# Minibinder design against a DUF3343 domain-containing protein from Oceanirhabdus

Target sequence: MDKIYLITFKNTHDAIKGESIANKKNVKVRVMPTPTKITKSCGISLEMNHENMLILKEEIKKEKMNINNIYLIKNGEYISSEIDNI

Starting binder: DEASLIRKVRVLAARFEEVMGDEELREEMLEDFKNNLRELLTMFLEKRGVEPDRSRIDDIVRRIVEEVAENPSVNLEDIVREVLQ

This is the structural model for those sequences.
């Protein structure tokens, strides 16, 4: 089963810029409501599969994309993930 | 781009709709919803080279919130499109 990730953002500006970067890189993402149990994040998040997460990982490490947190979605749970472990 | 704005407004509205019946969360999530809407609308106008009018944005945000609270299945498109005018 392919792994699904959620990227959260501190504010709407960063979320929209992140979506724009994903589009420019032809990375398929879904714009999703941020789960209400995830606090201190804006209400817009991006969901993508593992392959697409790996592409965005490079943009995040280059500091071209500013994020709050990355979660692995497993069995309806959001598991905090460190970028270097992806 | 208009369709993208409307989609994001609906994402934010759907998030608030999920919790607006929860008395403990409602007030916090309402402020969160308003703040996210303000930022979204402001950024959209700035990208189009339009000076954001704070009073107008606040009015549109208030109207979206009222509509979501009263009629969740509702025609948000008309309110959102008003930003473009």

All structures and binding outcomes here were predicted by computation, and none was measured.

## Helix 2 beside target T12 and G43

The first candidate changed N to D at position 36, in the binder's helix 2, and came out ahead in the prediction. N36 had hydrogen-bonded to the target's G43 backbone. D36 kept that bond, added one to T12 and packed against C42, so a short carboxylate seemed well suited to bridging these target residues. This became the parent sequence.

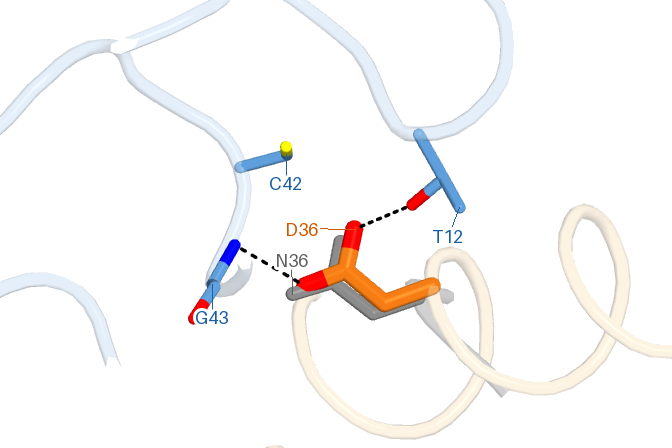
N to D at position 36 near target T12, C42 and G43, with the old side chain gray, the new one orange and target residues blue. Here and below, any dashes link polar atoms that lie close in one sampled model; the text follows the consensus of the predictions, so the two can differ.

Changing E to L at position 39, one turn along, lowered predicted affinity. Both side chains rested against target T12, but leucine could not make glutamate's hydrogen bond to its backbone, a possible cost. A salt bridge between binder R7 and target E19 appeared, yet the edit was dropped.

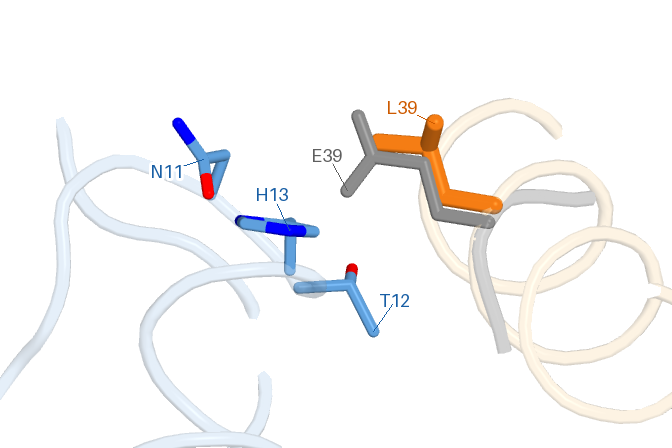
E to L at position 39, with target N11, T12 and H13.

## Helix 1 at target I16, E19 and I44, and the periphery

Two edits came together: K to Y at position 8, in helix 1, and M to L at position 20, in a loop. Predicted affinity was higher, and both entered the parent sequence. K8 had formed a salt bridge with target E19 and packed on I44. Y8 lay against both I16 and I44 and hydrogen-bonded to E19, while binder R7 supplied the salt bridge. Binder V11 also reached I44 and R15 bonded to the target's I38 backbone, though binder L40 lost its packing on I16. Position 20 made no lasting contact, so the ring was the likelier cause, but it was not tested alone.

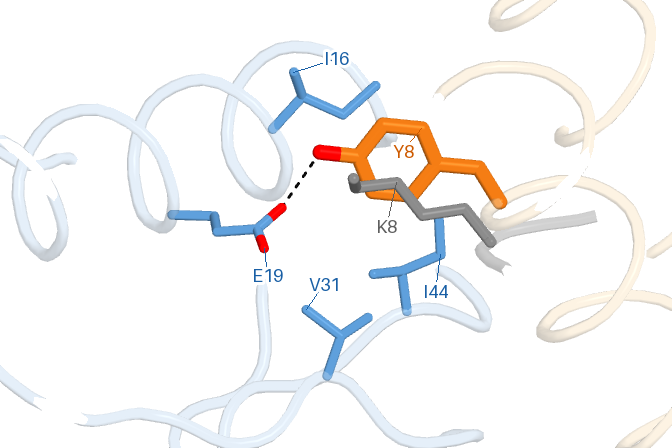
K to Y at position 8, with target I16, E19, V31 and I44.

With D to S at position 1, at the N-terminus, and L to R at position 30, in helix 2, the candidate came out ahead in the prediction. Neither position held a contact before or after, and binder M29 lost its packing on target T36, so the contacts did not explain the gain. The parent sequence took both edits.

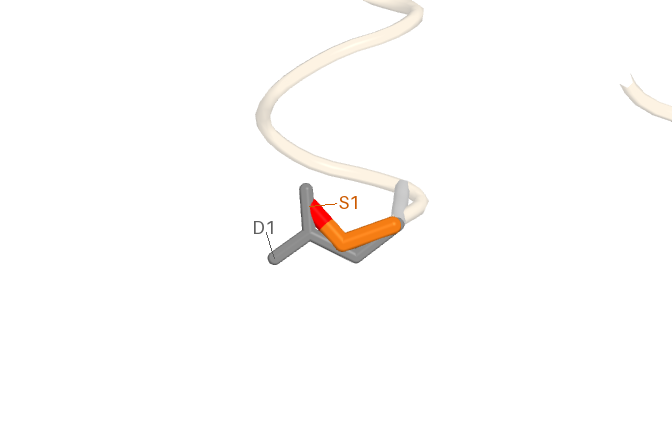
D to S at position 1, with no target residue close enough to draw.

## Helix 2 near target H13 and I16

Predicted affinity held steady after K to R at position 47. The lysine had no persistent contact and the arginine only grazed target I16. The parent sequence kept K47.

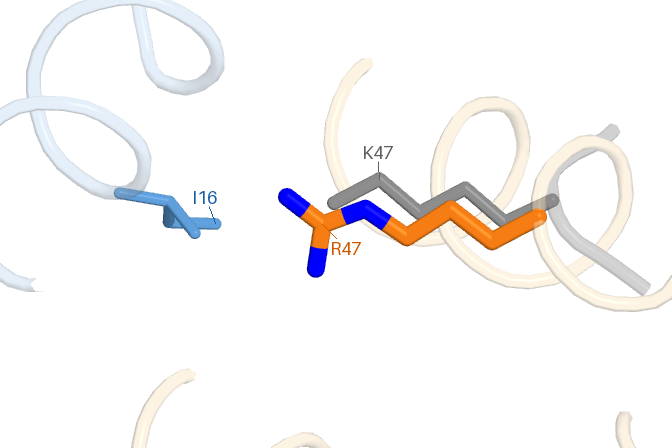
K to R at position 47, with target I16.

The pairing of M to I at position 43 with E to A at position 70, in helix 3, came out level in the prediction and was not adopted. Like methionine, the hydrophobic I43 covered target H13 and I16, and it also reached T12. Position 70 stayed off the interface.

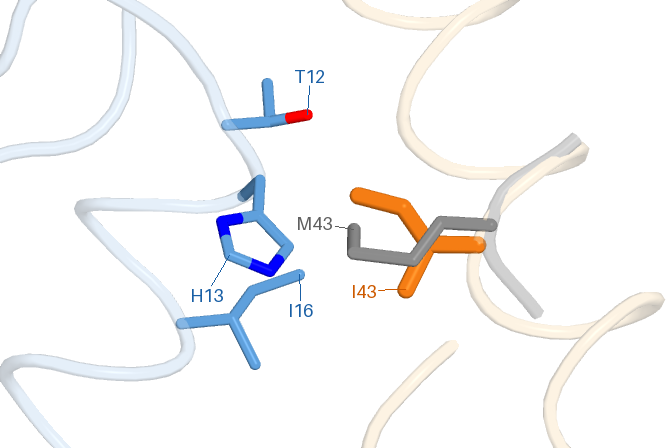
M to I at position 43, with target T12, H13 and I16.

## Position 8 and the outer helices

A candidate with Y to A at position 8 and E to V at position 18, both in helix 1, fell behind in the prediction and was discarded. A8 only brushed target I16 and I44 and could not bond to E19, although binder L40 regained I16. Position 18 gave up just a faint contact with target T36, so losing the ring probably mattered more.

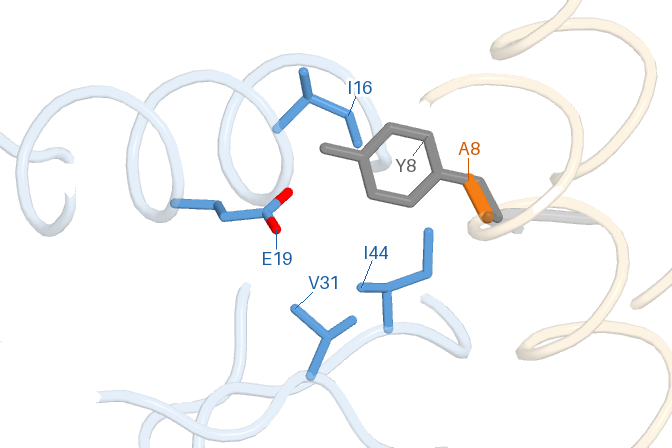
Y to A at position 8, with target I16, E19, V31 and I44.

Combining I to F at position 60, in helix 3, with D to A at position 78, in helix 4, left predicted affinity about the same. Neither site engaged the target in either form, and the parent sequence stood.

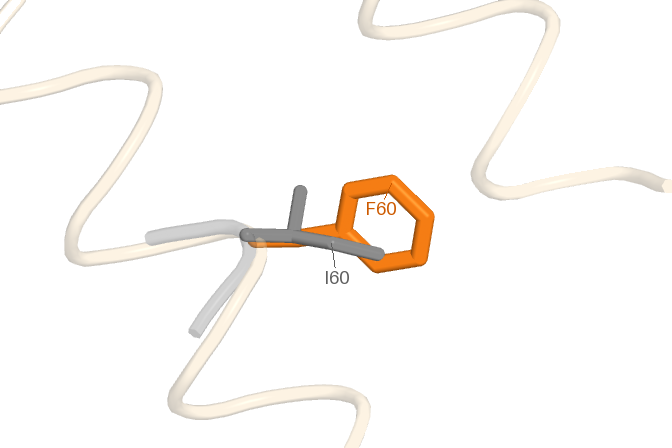
I to F at position 60, with no target residue close enough to draw.

Predicted affinity was lower with Y to R at position 8 plus M to I at position 43, and neither was kept. R8 still packed on target I16 and I44 and formed a salt bridge with E19, but binder R7 lost its own. I43 again added target T12, as did binder L40, while D36 slipped off it. Adjacent arginines may have competed for E19, whereas tyrosine could share it with R7.

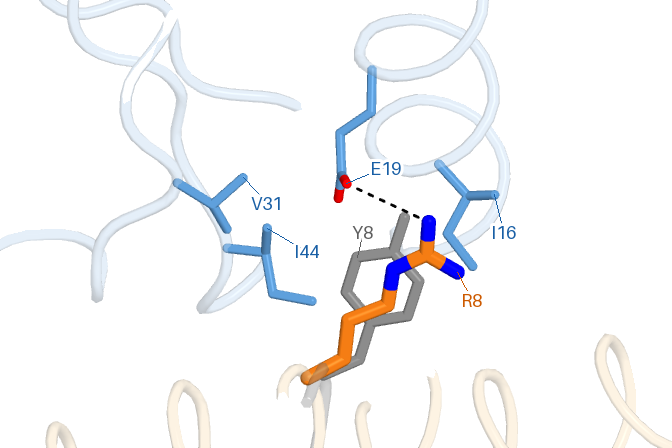
Y to R at position 8, with target I16, E19, V31 and I44.

## Polar contacts and the exposed side of helix 2

Making R to A at position 7 together with D to L at position 36 put the candidate far behind in the prediction, and it was dropped. In the parent sequence, R7 paired with target E19, while D36 packed on T12 and C42 and bonded to the G43 backbone. Neither replacement could make those polar interactions. No reliable binding arrangement emerged, and the loss could not be divided between the edits.

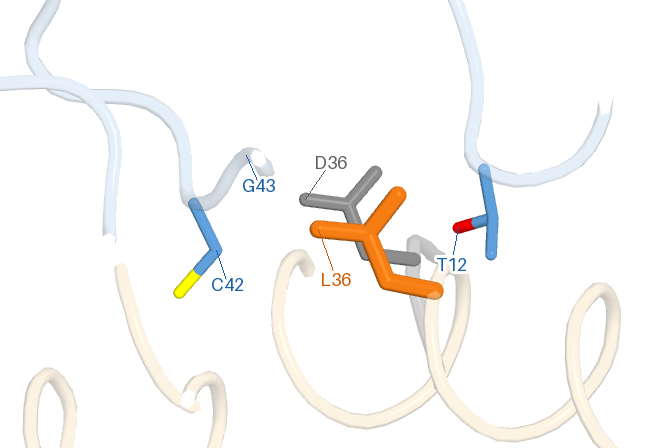
D to L at position 36, with target T12, C42 and G43.

M to I at position 29 made no clear difference to predicted affinity and was not retained. Methionine's marginal contact with target T36 disappeared, apparently at little cost.

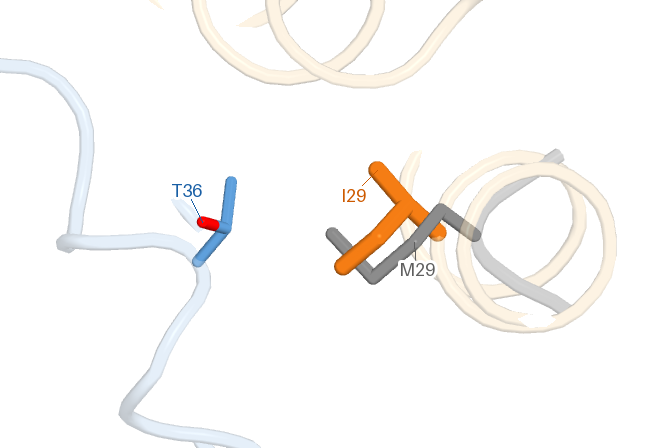
M to I at position 29, with target T36.

The next candidate, carrying E to D at position 28 and E to Q at position 31, tied with the parent sequence in the prediction. The shortened and the neutralized side chain both stayed clear of the target, like the glutamates, and neither was adopted.

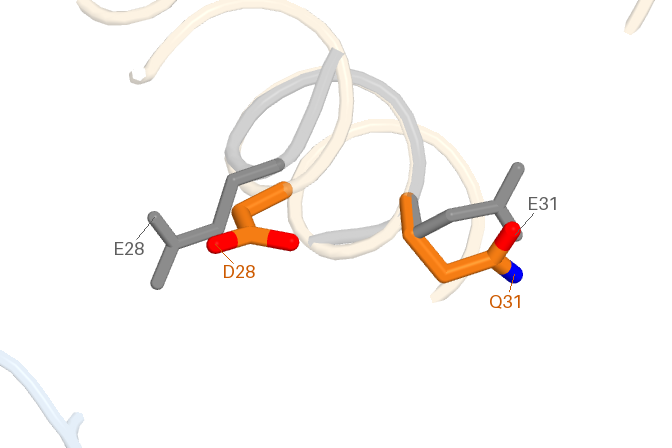
E to D at position 28 and E to Q at position 31, with no target residue close enough to draw.

After D to S at position 32 and N to H at position 35, predicted affinity was essentially unchanged. Though close to binder D36, these sites had no stable target contact with old or new residues. The parent sequence remained.

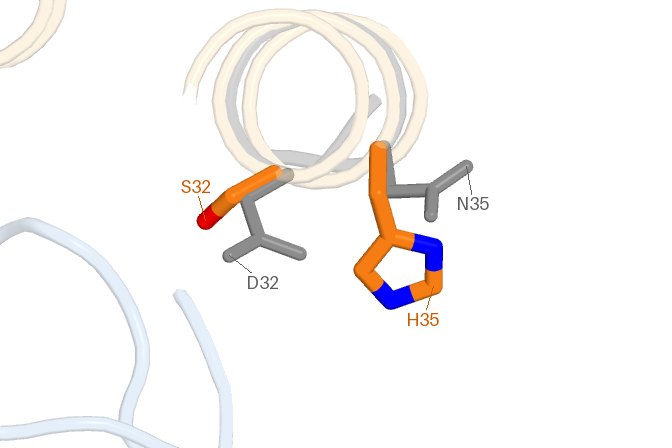
D to S at position 32 and N to H at position 35, with no target residue close enough to draw.

## The target-facing side of helix 2

Alone, M to I at position 43 came out even in the prediction, and M43 stayed. Either residue packed on target H13 and I16. This pointed to R8 as the likelier liability in the earlier pairing.

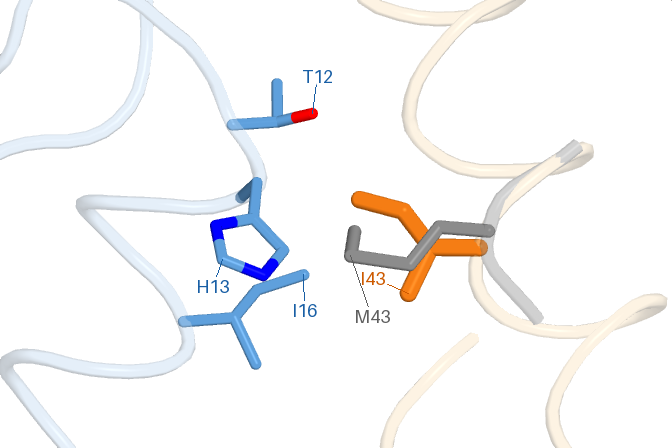
M to I at position 43, with target T12, H13 and I16.

D to G at position 36 lowered predicted affinity and was set aside. Glycine lost aspartate's packing on target C42 and its bond to the G43 backbone, and scarcely reached T12, which binder L40 now contacted. This single edit supported a role for the D36 side chain, though glycine may also have loosened the helix.

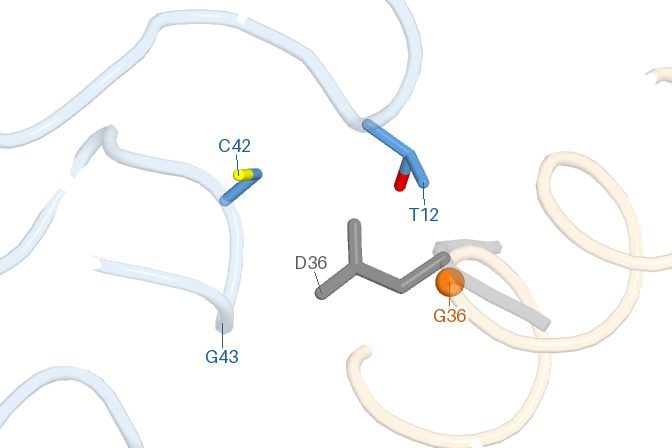
D to G at position 36, with target T12, C42 and G43.

V to A at position 19, in helix 1, combined with E to L at position 39, finished level in the prediction and was not carried forward. A19 lost valine's contact with target T36. L39 kept N11 but lost glutamate's packing and hydrogen bonds at T12. Binder V11, A14 and L25 gained target V31, P33 and T36 respectively, while R15 left P33. That repacking may have compensated, since L39 alone had been behind in an earlier parent sequence.

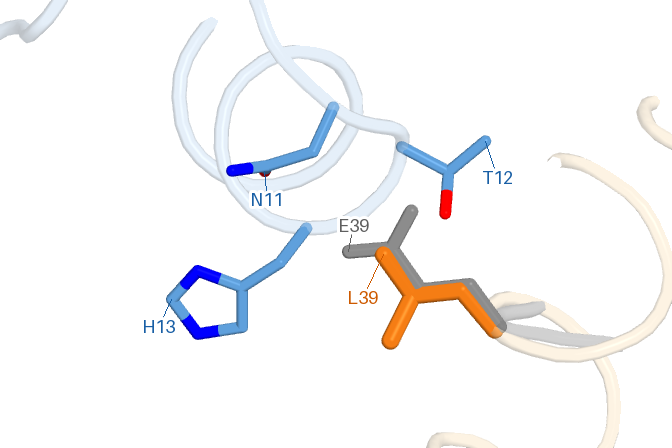
E to L at position 39, with target N11, T12 and H13.

Predicted affinity was much lower after L to N at position 40, so leucine stayed. L40 had only lightly touched target T12 and I16, and N40 grazed T12 alone. Further away, binder V11 shifted from target I44 to V31, and R15 lost its bond to the I38 backbone. Leucine may have held the binder's helices in position, a job poorly suited to polar asparagine.

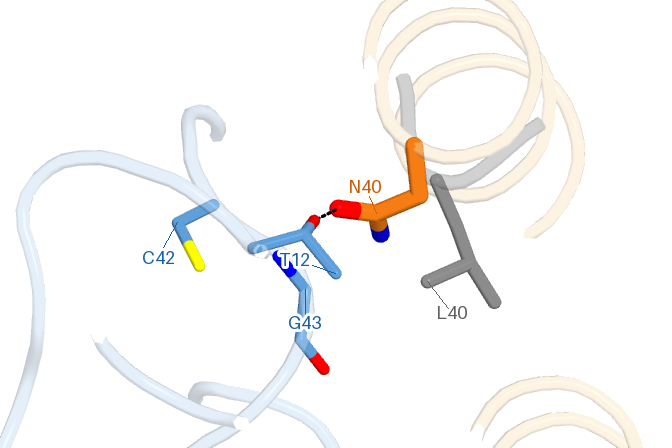
L to N at position 40, with the old binder laid onto the new pose and target T12, C42 and G43 shown.

A candidate with D to T at position 36 and E to D at position 39 came out far behind in the prediction and was not kept. Both new residues made only glancing contact with target T12, losing the hydrogen bonds to G43 and T12 and the packing on C42 and N11. Binder L40 gained T12, but V11 lost target I44 and R15 lost I38. Branched threonine and the shorter acid perhaps lacked the necessary geometry, though their effects were not separated.

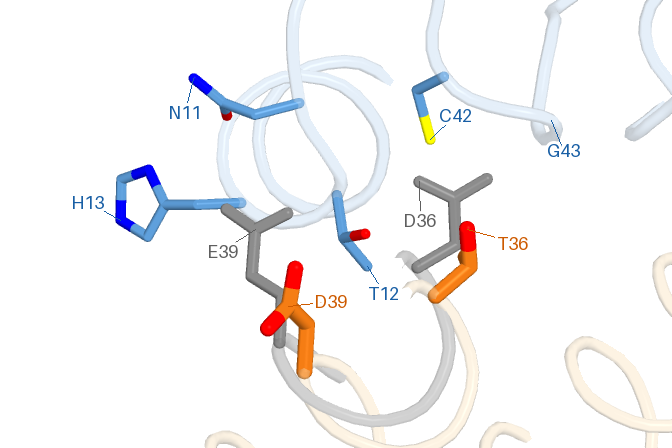
E to D at position 39 and D to T at position 36, with target N11, T12, H13, C42 and G43.

## What the predictions favored

The best design carried S1, Y8, L20, R30 and D36. Its predicted affinity was far higher than the starting binder's, and its interface was modelled with confidence.

Final binder: SEASLIRYVRVLAARFEEVLGDEELREEMREDFKNDLRELLTMFLEKRGVEPDRSRIDDIVRRIVEEVAENPSVNLEDIVREVLQ

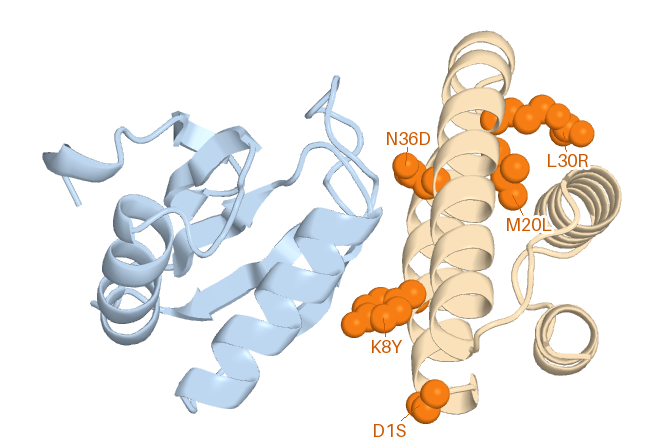
The whole final complex, with the target pale blue, the binder pale orange and side chains differing from the start as orange spheres.

On binder helix 1, the predictions favored tyrosine at position 8, covering target I16 and I44 and sharing E19 with a positive R7. Hydrophobic V11 and L12 covered the target's M32, P33, G43 and I44, while R15 bonded to the T34 and I38 backbone. Those three binder residues were never edited, so their support came from contacts alone.

On helix 2, the predictions favored aspartate at 36 for the target's T12, C42 and G43, glutamate at 39 for N11 and T12, leucine at 40, and methionine or isoleucine at 43 over H13 and I16. They argued against glycine at 36 and asparagine at 40 and, depending on context, leucine at 39. Alanine or arginine at 8, alanine at 7, leucine or threonine at 36 and aspartate at 39 also looked best avoided, though each was tried only alongside another edit.